Side-chain swaps in a minibinder against Streptobacillus dihydrofolate reductase

Target, Streptobacillus dihydrofolate reductase: MIHIVVAVGENNEIGKDNKMLWHNSEELRFFRKLTLNHKIVMGKNTYLSIGRPLDLRENIVISTTLEENEDIYVLRNIDKILEKYVDSDEIIYVIGGENIYKQFLKYTEKIYLSKIDGKFPDADRYFPSINYDEYSTEVVNYNTFKLYIYTRRKDE

Starting binder, 65 residues: LQYIKDAEEIVEELSSIAKRLMKIVKELNSAGKLNDAKVVLDIYFEVDLAQNQLSMLVVELKDEQ

A model of the two together, with the target as the first chain:
């Protein structure tokens, strides 16, 4: 099963020049708890922006240019992820950026969307629009953000 | 700049400490000391969070040069 995890500003902002637009310790703690001991999938620019592999996770980077090393697995595209995980009971988390989210969205069973208070007009990266009719929605209130959990509706 | 190198080294030290804490959590769980494991797990996340925040700051500082 493919899950997305993303933090967005009020206008679906996710970044500027491959940098995060905010610092929110509570949301970061949620993200790290959710993904601990799982496989995570990201684009090259997201990998570079976090500065290092996330410990205690299997780091998979989608890139045509980056070389594999002892800390990361590199795939040239998403096809192997789709083949292995779309119908699997094993959960894999997609953690960004914009292009990677766009590629995975239609295959995603669940989306964890943290909405951060504030507008970030300097943003140049956004989370793609979703068709909310395809999802059931749960809202969880944290002290500093709201979590929206979108679960794909199954066909009848 | 030296403070950027110092911060990078601190990031790696925090990472090492966090991994050692997680090893302790696993050992406590295996010993049936579940409440003690929860206490150490909470400490693990504080260290892990600090490491991640400093790592992101280091990336930003390097980009400002």
């Amino acid at each position: 099963m493919i899950h997305i995890v993303v933090a967005v500003g009020e206008n679906n902002e996710i970044g500027k020049d491959n940098k995060m637009l905010w610092h929110n310790s509570e949301e970061l703690r949620f993200f790290r708890k959710l993904t601990l001991n799982h496989k995570i999938v990201m684009g090259k620019n997201t990998y570079l922006s976090i500065g290092r592999p996330l410990d205690l996770r299997e780091n998979i980077v989608i890139s045509t240019t980056l070389e594999e090393n002892e800390d990361i697995y590199v795939l040239r595209n998403i096809d192997k992820i789709l083949e292995k995980y779309v119908d699997s009971d094993e959960i894999i988390y997609v953690i960004g950026g914009e292009n990677i989210y766009k590629q995975f969205l239609k295959y995603t069973e669940k989306i964890y969307l943290s909405k951060i208070d504030g507008k970030f007009p300097d943003a140049d990266r956004y989370f793609p629009s979703i068709n909310y009719d395809e999802y059931s929605t749960e809202v969880v209130n944290y002290n500093t953000f709201k979590l929206y959990i979108y679960t794909r509706r199954k066909d009848e | 700049l030296q403070y950027i190198k110092d911060a990078e080294e601190i990031v790696e030290e925090l990472s090492s400490i966090a991994k050692r804490l997680m090893k302790i959590v696993k050992e406590l769980n295996s010993a049936g000391k579940l409440n003690d494991a929860k206490v150490v797990l909470d400490i693990y996340f504080e260290v892990d969070l600090a490491q991640n925040q400093l790592s992101m700051l280091v990336v930003e500082l390097k980009d400002e040069q």

The site mixes positively charged target residues (Lys19, Arg29, Arg32, Arg52) with nonpolar ones (Met20, Leu28, Ile50, Leu56) and the acidic Asp55. The binder's second helix supplies most of the contacts, while its first reaches the target's loop from Arg52 to Leu56. Every structure and outcome described here is computed, not measured. Each candidate makes swaps in the binder and is compared with the working design, the best so far.

Candidate 1. Aspartate 48 to glutamate and asparagine 52 to arginine alter two partners of target Arg32: the first forms a salt bridge with it, and the second hydrogen-bonds to it and touches target Leu28. Predicted affinity decreases. No reliable binding geometry emerges, perhaps because the new arginine brings positive charge close to Arg32.

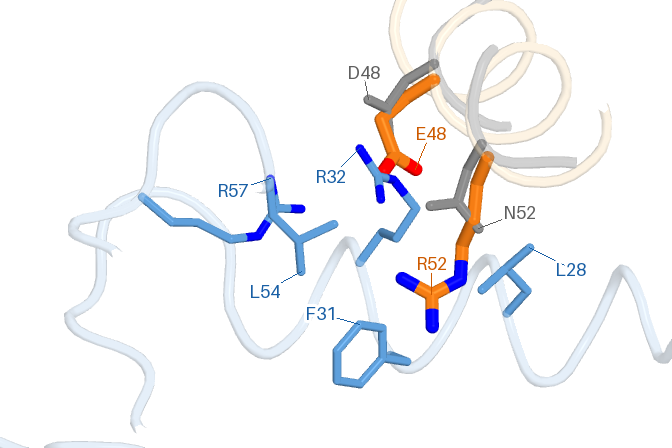
Binder Glu48 and Arg52, overlaid on the earlier pose near target Leu28 and Arg32, with old side chains gray, new ones orange and target residues blue. Dashes in these pictures mark polar contacts in a single prediction; only those that persist from model to model count as bonds in the text.

Candidate 2. The swaps are glutamate 12 to threonine, aspartate 48 to tryptophan and glutamine 51 to threonine. The old residues, respectively, pair with target Arg52, pair with target Arg32 and lie against target Arg52. The candidate underperforms in silico, and its placement is uncertain. Giving up both salt bridges while adding a bulky ring may be too much.

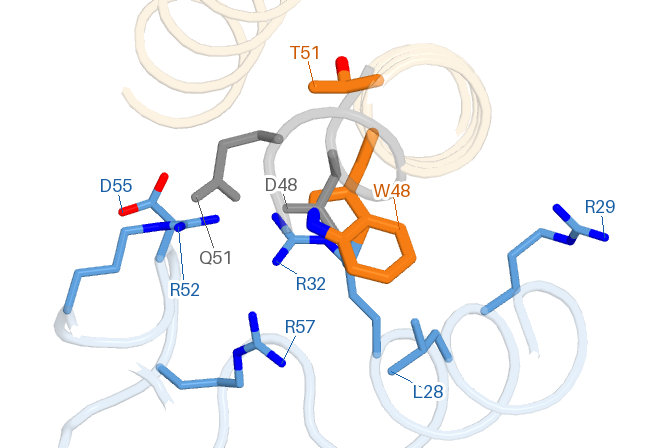
Binder Trp48 and Thr51 with target Arg32, Arg52 and Asp55.

Candidate 3. Asparagine 52 to glutamate, alone, replaces the amide lying against target Leu28 and Arg32. The swap is predicted to be harmful, leaving no dependable pose. Despite the nearby arginine, a charge may be costly to bury beside the leucine.

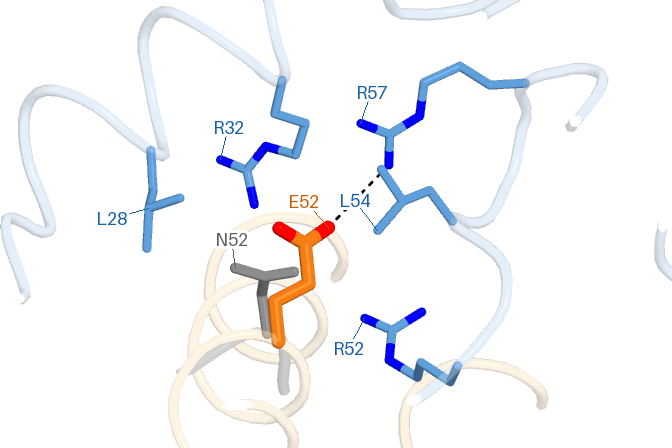
Binder Glu52 with target Leu28, Arg32 and Leu54.

Candidate 4. Glutamate 46 to leucine changes a residue that grazes target Arg29, and serine 55 to glutamate removes a hydroxyl bonded to the backbone of target Ile50. The binder is predicted to bind more weakly. Its position is unresolved, but a long acid plausibly fits poorly where serine approaches the backbone.

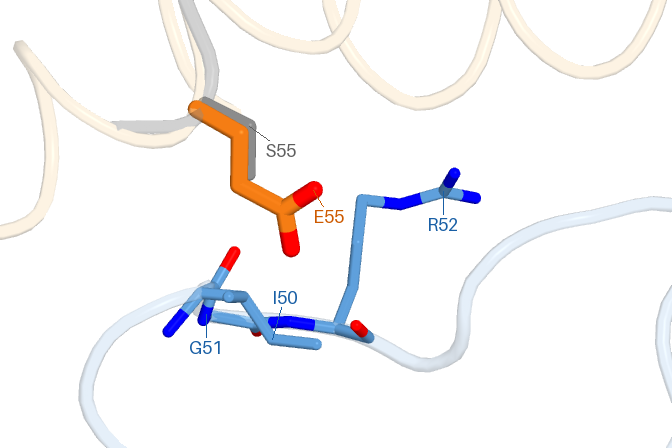
Binder Glu55 overlaid on the earlier pose, beside target Ile50, Gly51 and Arg52.

Candidate 5. Phenylalanine 45 to aspartate replaces a ring resting on target Arg29, Lys33 and Leu36. This is predicted to be advantageous and becomes the working design. Asp45 forms a salt bridge with target Arg32, suggesting that this basic patch prefers an acid to a ring. Other contacts shift too: binder Tyr44 gains a hydrogen bond to target Asp55, and binder Asp48 pairs with target Arg57 but also nears Asp55. Binder Ser15, Met22 and Asn52 lose their contacts with target Asp55, Leu56 and Leu28, respectively.

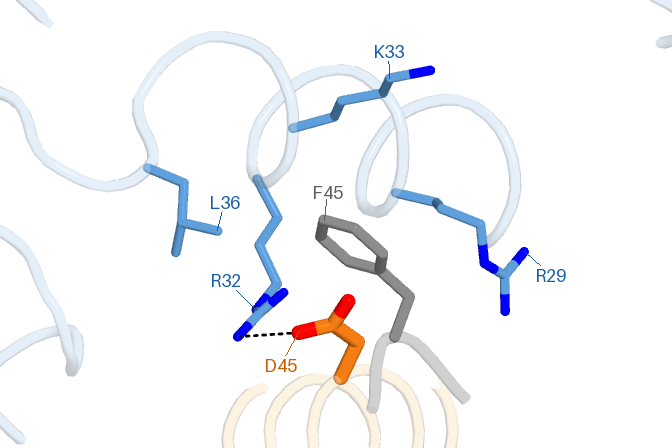
Binder Asp45 with target Arg29, Arg32, Lys33 and Leu36.

Candidate 6. Serine 55 to proline changes a residue that hydrogen-bonds to the target's Ile50 backbone and touches its Arg52. Predicted affinity decreases sharply, and no convincing complex forms. Proline lacks the hydroxyl and probably distorts the helix as well.

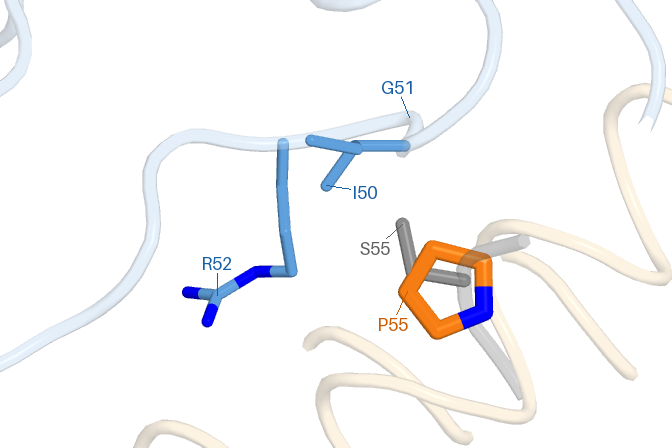
Binder Pro55 with target Ile50, Gly51 and Arg52.

Candidate 7. Here the swaps are aspartate 48 to glutamate, leucine 49 to phenylalanine and methionine 56 to alanine. The aspartate bridges target Arg32 and Arg57, the leucine meets target Leu28 and Arg29, and the methionine covers target Met20, Leu28 and Ile50. The set is predicted to be severely damaging, with no trustworthy pose. Alanine may leave the nonpolar patch unfilled, though any of the swaps could contribute.

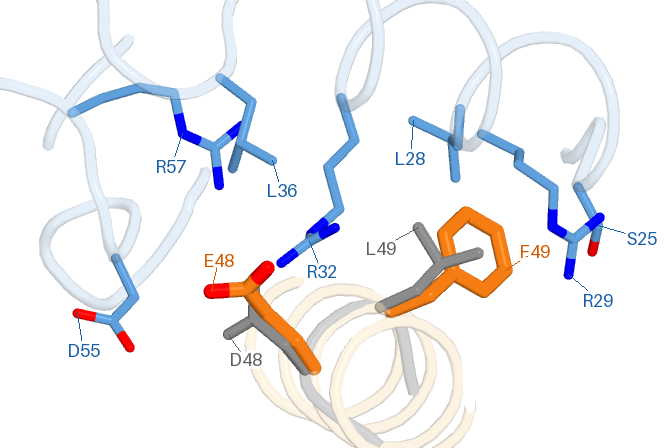
Binder Glu48 and Phe49 overlaid on the earlier pose, near target Leu28, Arg29 and Arg32.

Candidate 8. Leucine 49 to lysine, glutamine 53 to tyrosine and valine 59 to serine come together. The leucine touches target Leu28 and Arg29, the glutamine hydrogen-bonds to target His23 and Ser25, and the valine rests on target Ser49. The candidate is predicted to bind far more weakly. Its geometry is uncertain; lysine beside Arg29 and tyrosine crowding the polar site are both possible causes.

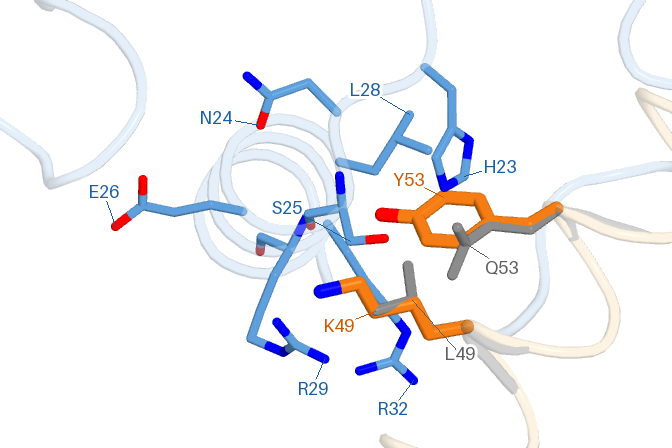
Binder Lys49 and Tyr53 overlaid on the earlier pose, near target His23, Ser25, Leu28 and Arg29.

Candidate 9. Glutamate 12 to tryptophan removes the acid paired with target Arg52, while tyrosine 44 to valine removes a ring that hydrogen-bonds to target Asp55 and lies on Leu56. In silico, the pair underperforms badly and finds no settled position. Neither replacement can make the old polar bond, which may loosen the hold on this loop.

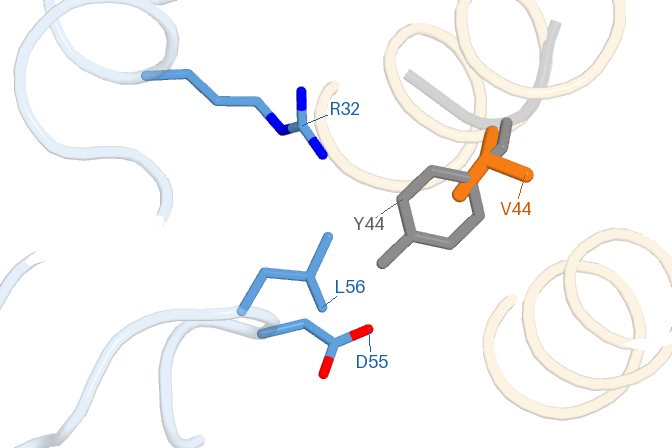
Binder Val44 overlaid on the earlier pose, near target Arg32, Asp55 and Leu56.

Candidate 10. The swaps are glutamine 53 to glutamate, glutamate 60 to asparagine and aspartate 63 to tyrosine. The first residue hydrogen-bonds to target His23 and Ser25, the second rests on target Lys19, and the third only brushes that lysine. Predicted affinity increases, and all three are carried forward. Glu53 keeps both hydrogen bonds, Asn60 adds one to the target's Met20 backbone, and Tyr63 lies against target Asn18 and Lys19, hydrogen-bonding to the former. Fuller contact with this loop may explain the gain, though no swap is isolated.

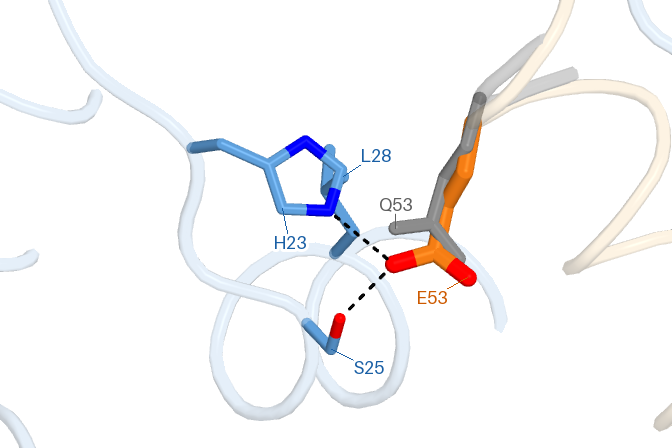
Binder Glu53 with target His23, Ser25 and Leu28.

Candidate 11. Glutamate 12 to aspartate, aspartate 45 to glutamine and glutamate 53 to aspartate alter the partners of target Arg52, Arg32 and the His23–Ser25 pair, respectively. Together they are predicted to be very harmful, and the complex is poorly defined. The shortened acids may fall short of their partners, and glutamine cannot form a salt bridge.

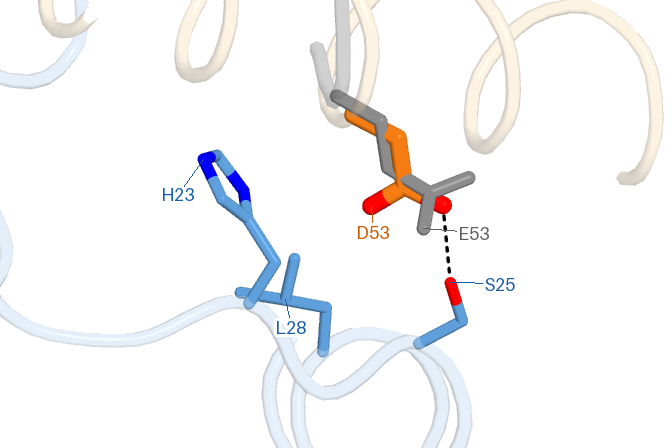
Binder Asp53 with target His23, Ser25 and Leu28.

Candidate 12. Asparagine 60 to aspartate changes the amide touching target Lys19 and bonded to the Met20 backbone; glutamate 64 to lysine changes a residue at the fringe of Lys19. Predicted affinity decreases steeply. Asp60 loses the hydrogen bond and merely skims the loop, while Lys64 stays marginal. Aspartate's inability to donate a hydrogen bond may matter, as may the added positive charge.

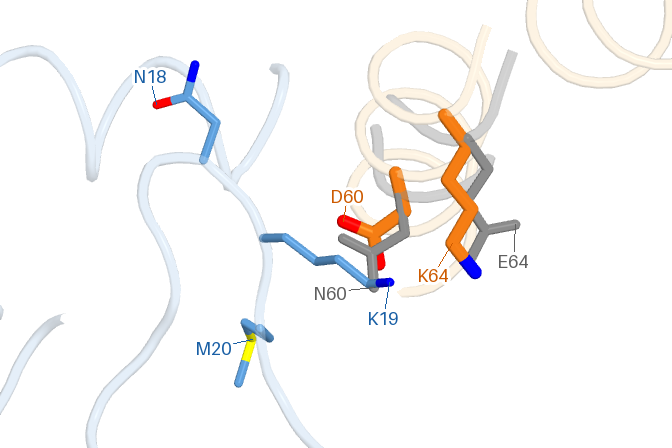
Binder Asp60 and Lys64 with target Asn18, Lys19 and Met20.

Candidate 13. Glutamate 12 to valine, tyrosine 44 to arginine and glutamate 64 to proline replace, in turn, a salt bridge to target Arg52, contacts with target Asp55 and Leu56, and a faint touch on target Lys19. The candidate is predicted to bind much more weakly, without a credible pose. Removing two acids and adding a base probably suits this positive surface poorly.

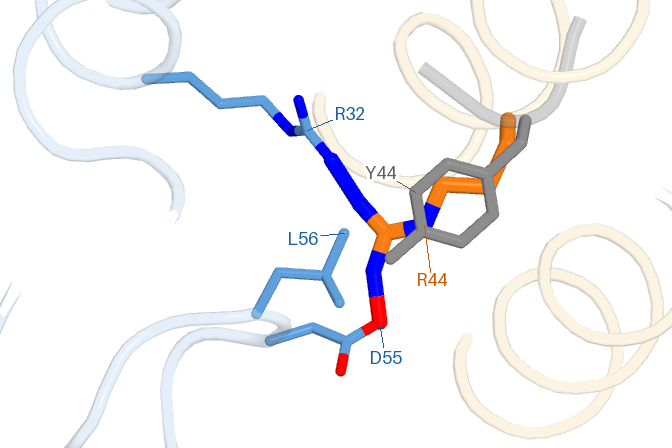
Binder Arg44 with target Arg32, Asp55 and Leu56.

Candidate 14. Asparagine 52 to valine changes a residue that now only grazes target Leu54 and Arg57. Asparagine 60 to glutamine lengthens the amide at target Lys19 and Met20. The candidate outperforms in silico and becomes the working design. Val52 settles against Leu54 and Gln60 keeps the backbone hydrogen bond, although binder Glu53 packs less against target Ser25. The new nonpolar contact is a plausible reason, but the swaps are not tested separately.

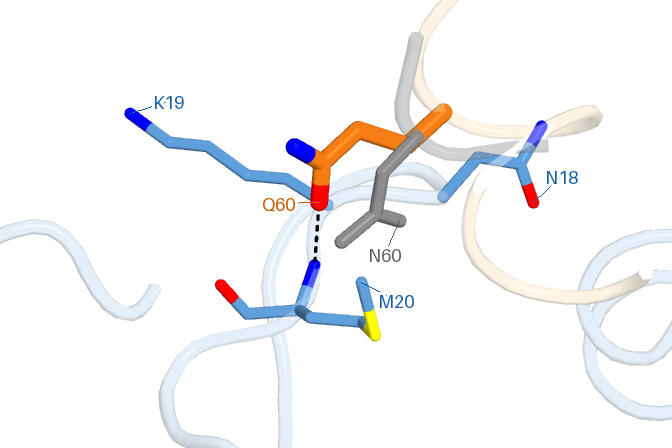
Binder Gln60 with target Asn18, Lys19 and Met20.

Candidate 15. Leucine 49 to glutamate and valine 59 to serine replace nonpolar residues, the first on target Leu28 and Arg29, the second on target Ser49. The pair is predicted to be highly damaging, and no placement is reliable. Both charges at position 49 have now fared badly, suggesting a need for nonpolar packing, but both come with Ser59, which could itself be responsible.

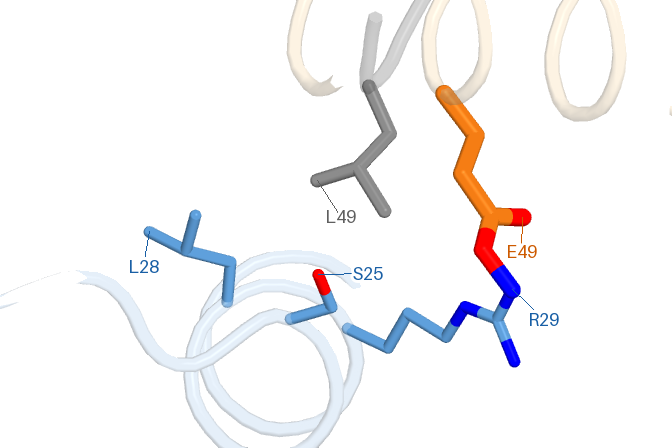
Binder Glu49 with target Ser25, Leu28 and Arg29.

Candidate 16. Tyrosine 44 to glutamate replaces the ring at target Asp55 and Leu56, and glutamine 60 to lysine replaces the amide at target Lys19 and Met20. The candidate underperforms by a wide margin in silico. With its pose in doubt, repulsion is only a guess: each swap puts a charge near a like one.

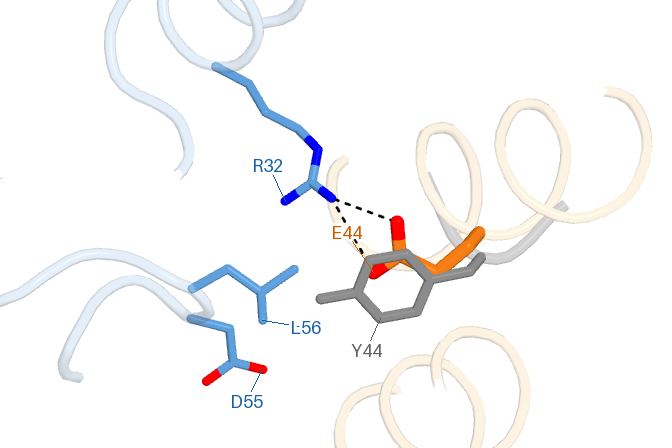
Binder Glu44 with target Arg32, Asp55 and Leu56.

Candidate 17. Alanine 18 to methionine enlarges a residue with no steady target contact. Aspartate 48 to alanine removes an acid that bridges target Arg32 and Arg57 but sits close to target Asp55. The binder is predicted to bind more tightly, and both swaps are kept. Met18 reaches Asp55, Ala48 makes little contact, and binder Asp45 keeps its salt bridge to Arg32 with less packing. Relieved repulsion, new packing or both apparently outweigh the lost salt bridges.

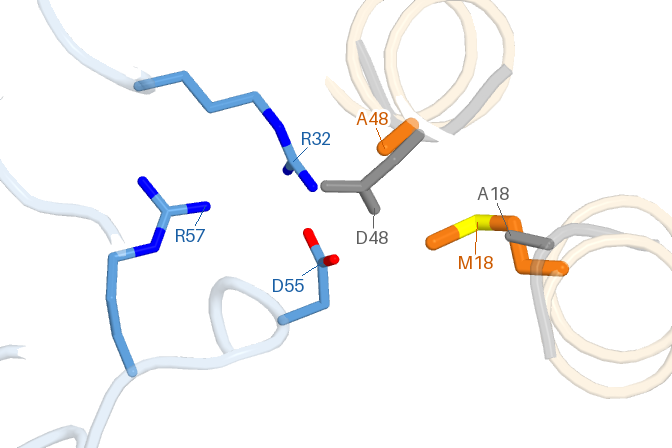
Binder Met18 and Ala48 with target Arg32, Asp55 and Arg57.

Candidate 18. The swaps are glutamate 12 to proline, tyrosine 44 to arginine and valine 52 to isoleucine. The old residues engage target Arg52, the Asp55–Leu56 pair and Leu54, respectively. Predicted affinity decreases. Pro12 makes no lasting contact, Arg44 pairs with Asp55 but approaches target Arg32, and binder Met18 leaves Asp55. Ile52 adds contacts with target Ile50 and Arg52, which seemingly cannot offset the losses and the repulsion.

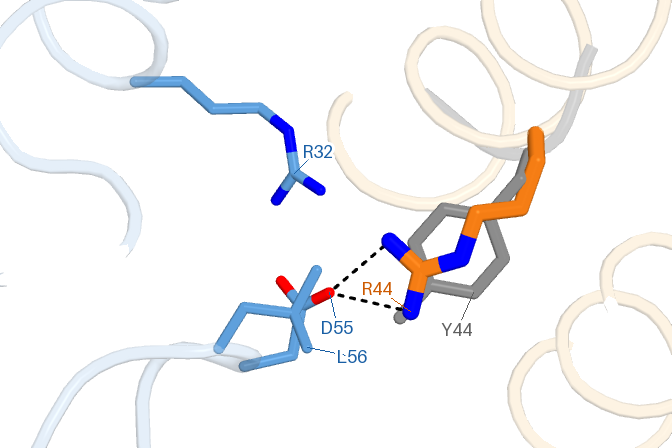
Binder Arg44 beside target Arg32, Asp55 and Leu56.

Candidate 19. Serine 15 to tryptophan replaces a hydroxyl bonded to target Arg52. The swap is predicted to be tolerated, with essentially no change, and the working design stays as it is. Trp15 hardly reaches target Arg52 or Asp55, so the serine's hydrogen bond appears to contribute little.

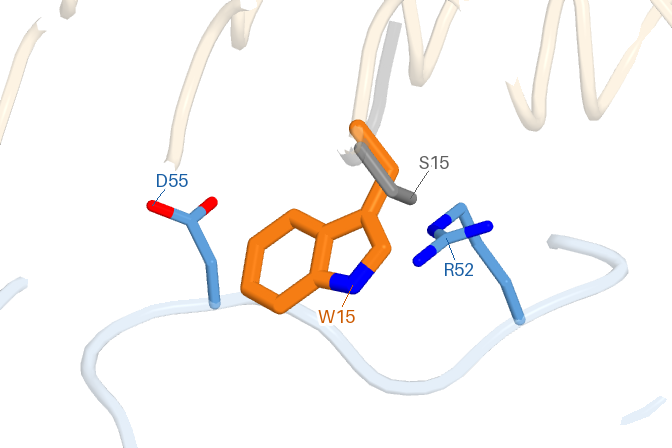
Binder Trp15 with target Arg52 and Asp55.

The best design overall is candidate 17, which carries Met18, Asp45, Ala48, Val52, Glu53, Gln60 and Tyr63. It has a confidently modelled interface and is predicted to bind far more tightly than the starting binder.

Final binder: LQYIKDAEEIVEELSSIMKRLMKIVKELNSAGKLNDAKVVLDIYDEVALAQVELSMLVVQLKYEQ

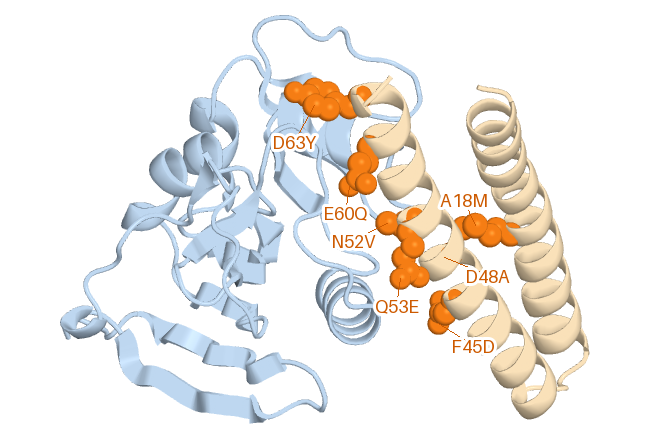
The whole final complex, with the target pale blue, the binder pale orange and side chains that differ from the start as orange spheres.

The predictions favor binder acids facing the target's arginines: Asp45 at Arg32, Glu12 at Arg52 and Glu46 at Arg29. They favor nonpolar binder residues in the middle, with Leu49, Val52 and Met56 covering target Leu28, Leu54, Met20 and Ile50, and Val59 beside target Ser49. The preferred hydrogen-bonding groups are binder Ser55 at the target's Ile50 backbone, Glu53 at its His23 and Ser25, and a neutral amide at position 60 for its Met20 backbone. Binder Tyr44 and Met18 meet target Asp55, and binder Tyr63 covers target Asp17 and Asn18.

The predictions disfavor proline at binder position 55, glutamate at 52, and charges near like charges on the target. Even a salt-bridging acid can be dispensable, as at position 48. Only positions 45, 52, 55 and 15 are tested by single swaps, so the other preferences are less certain.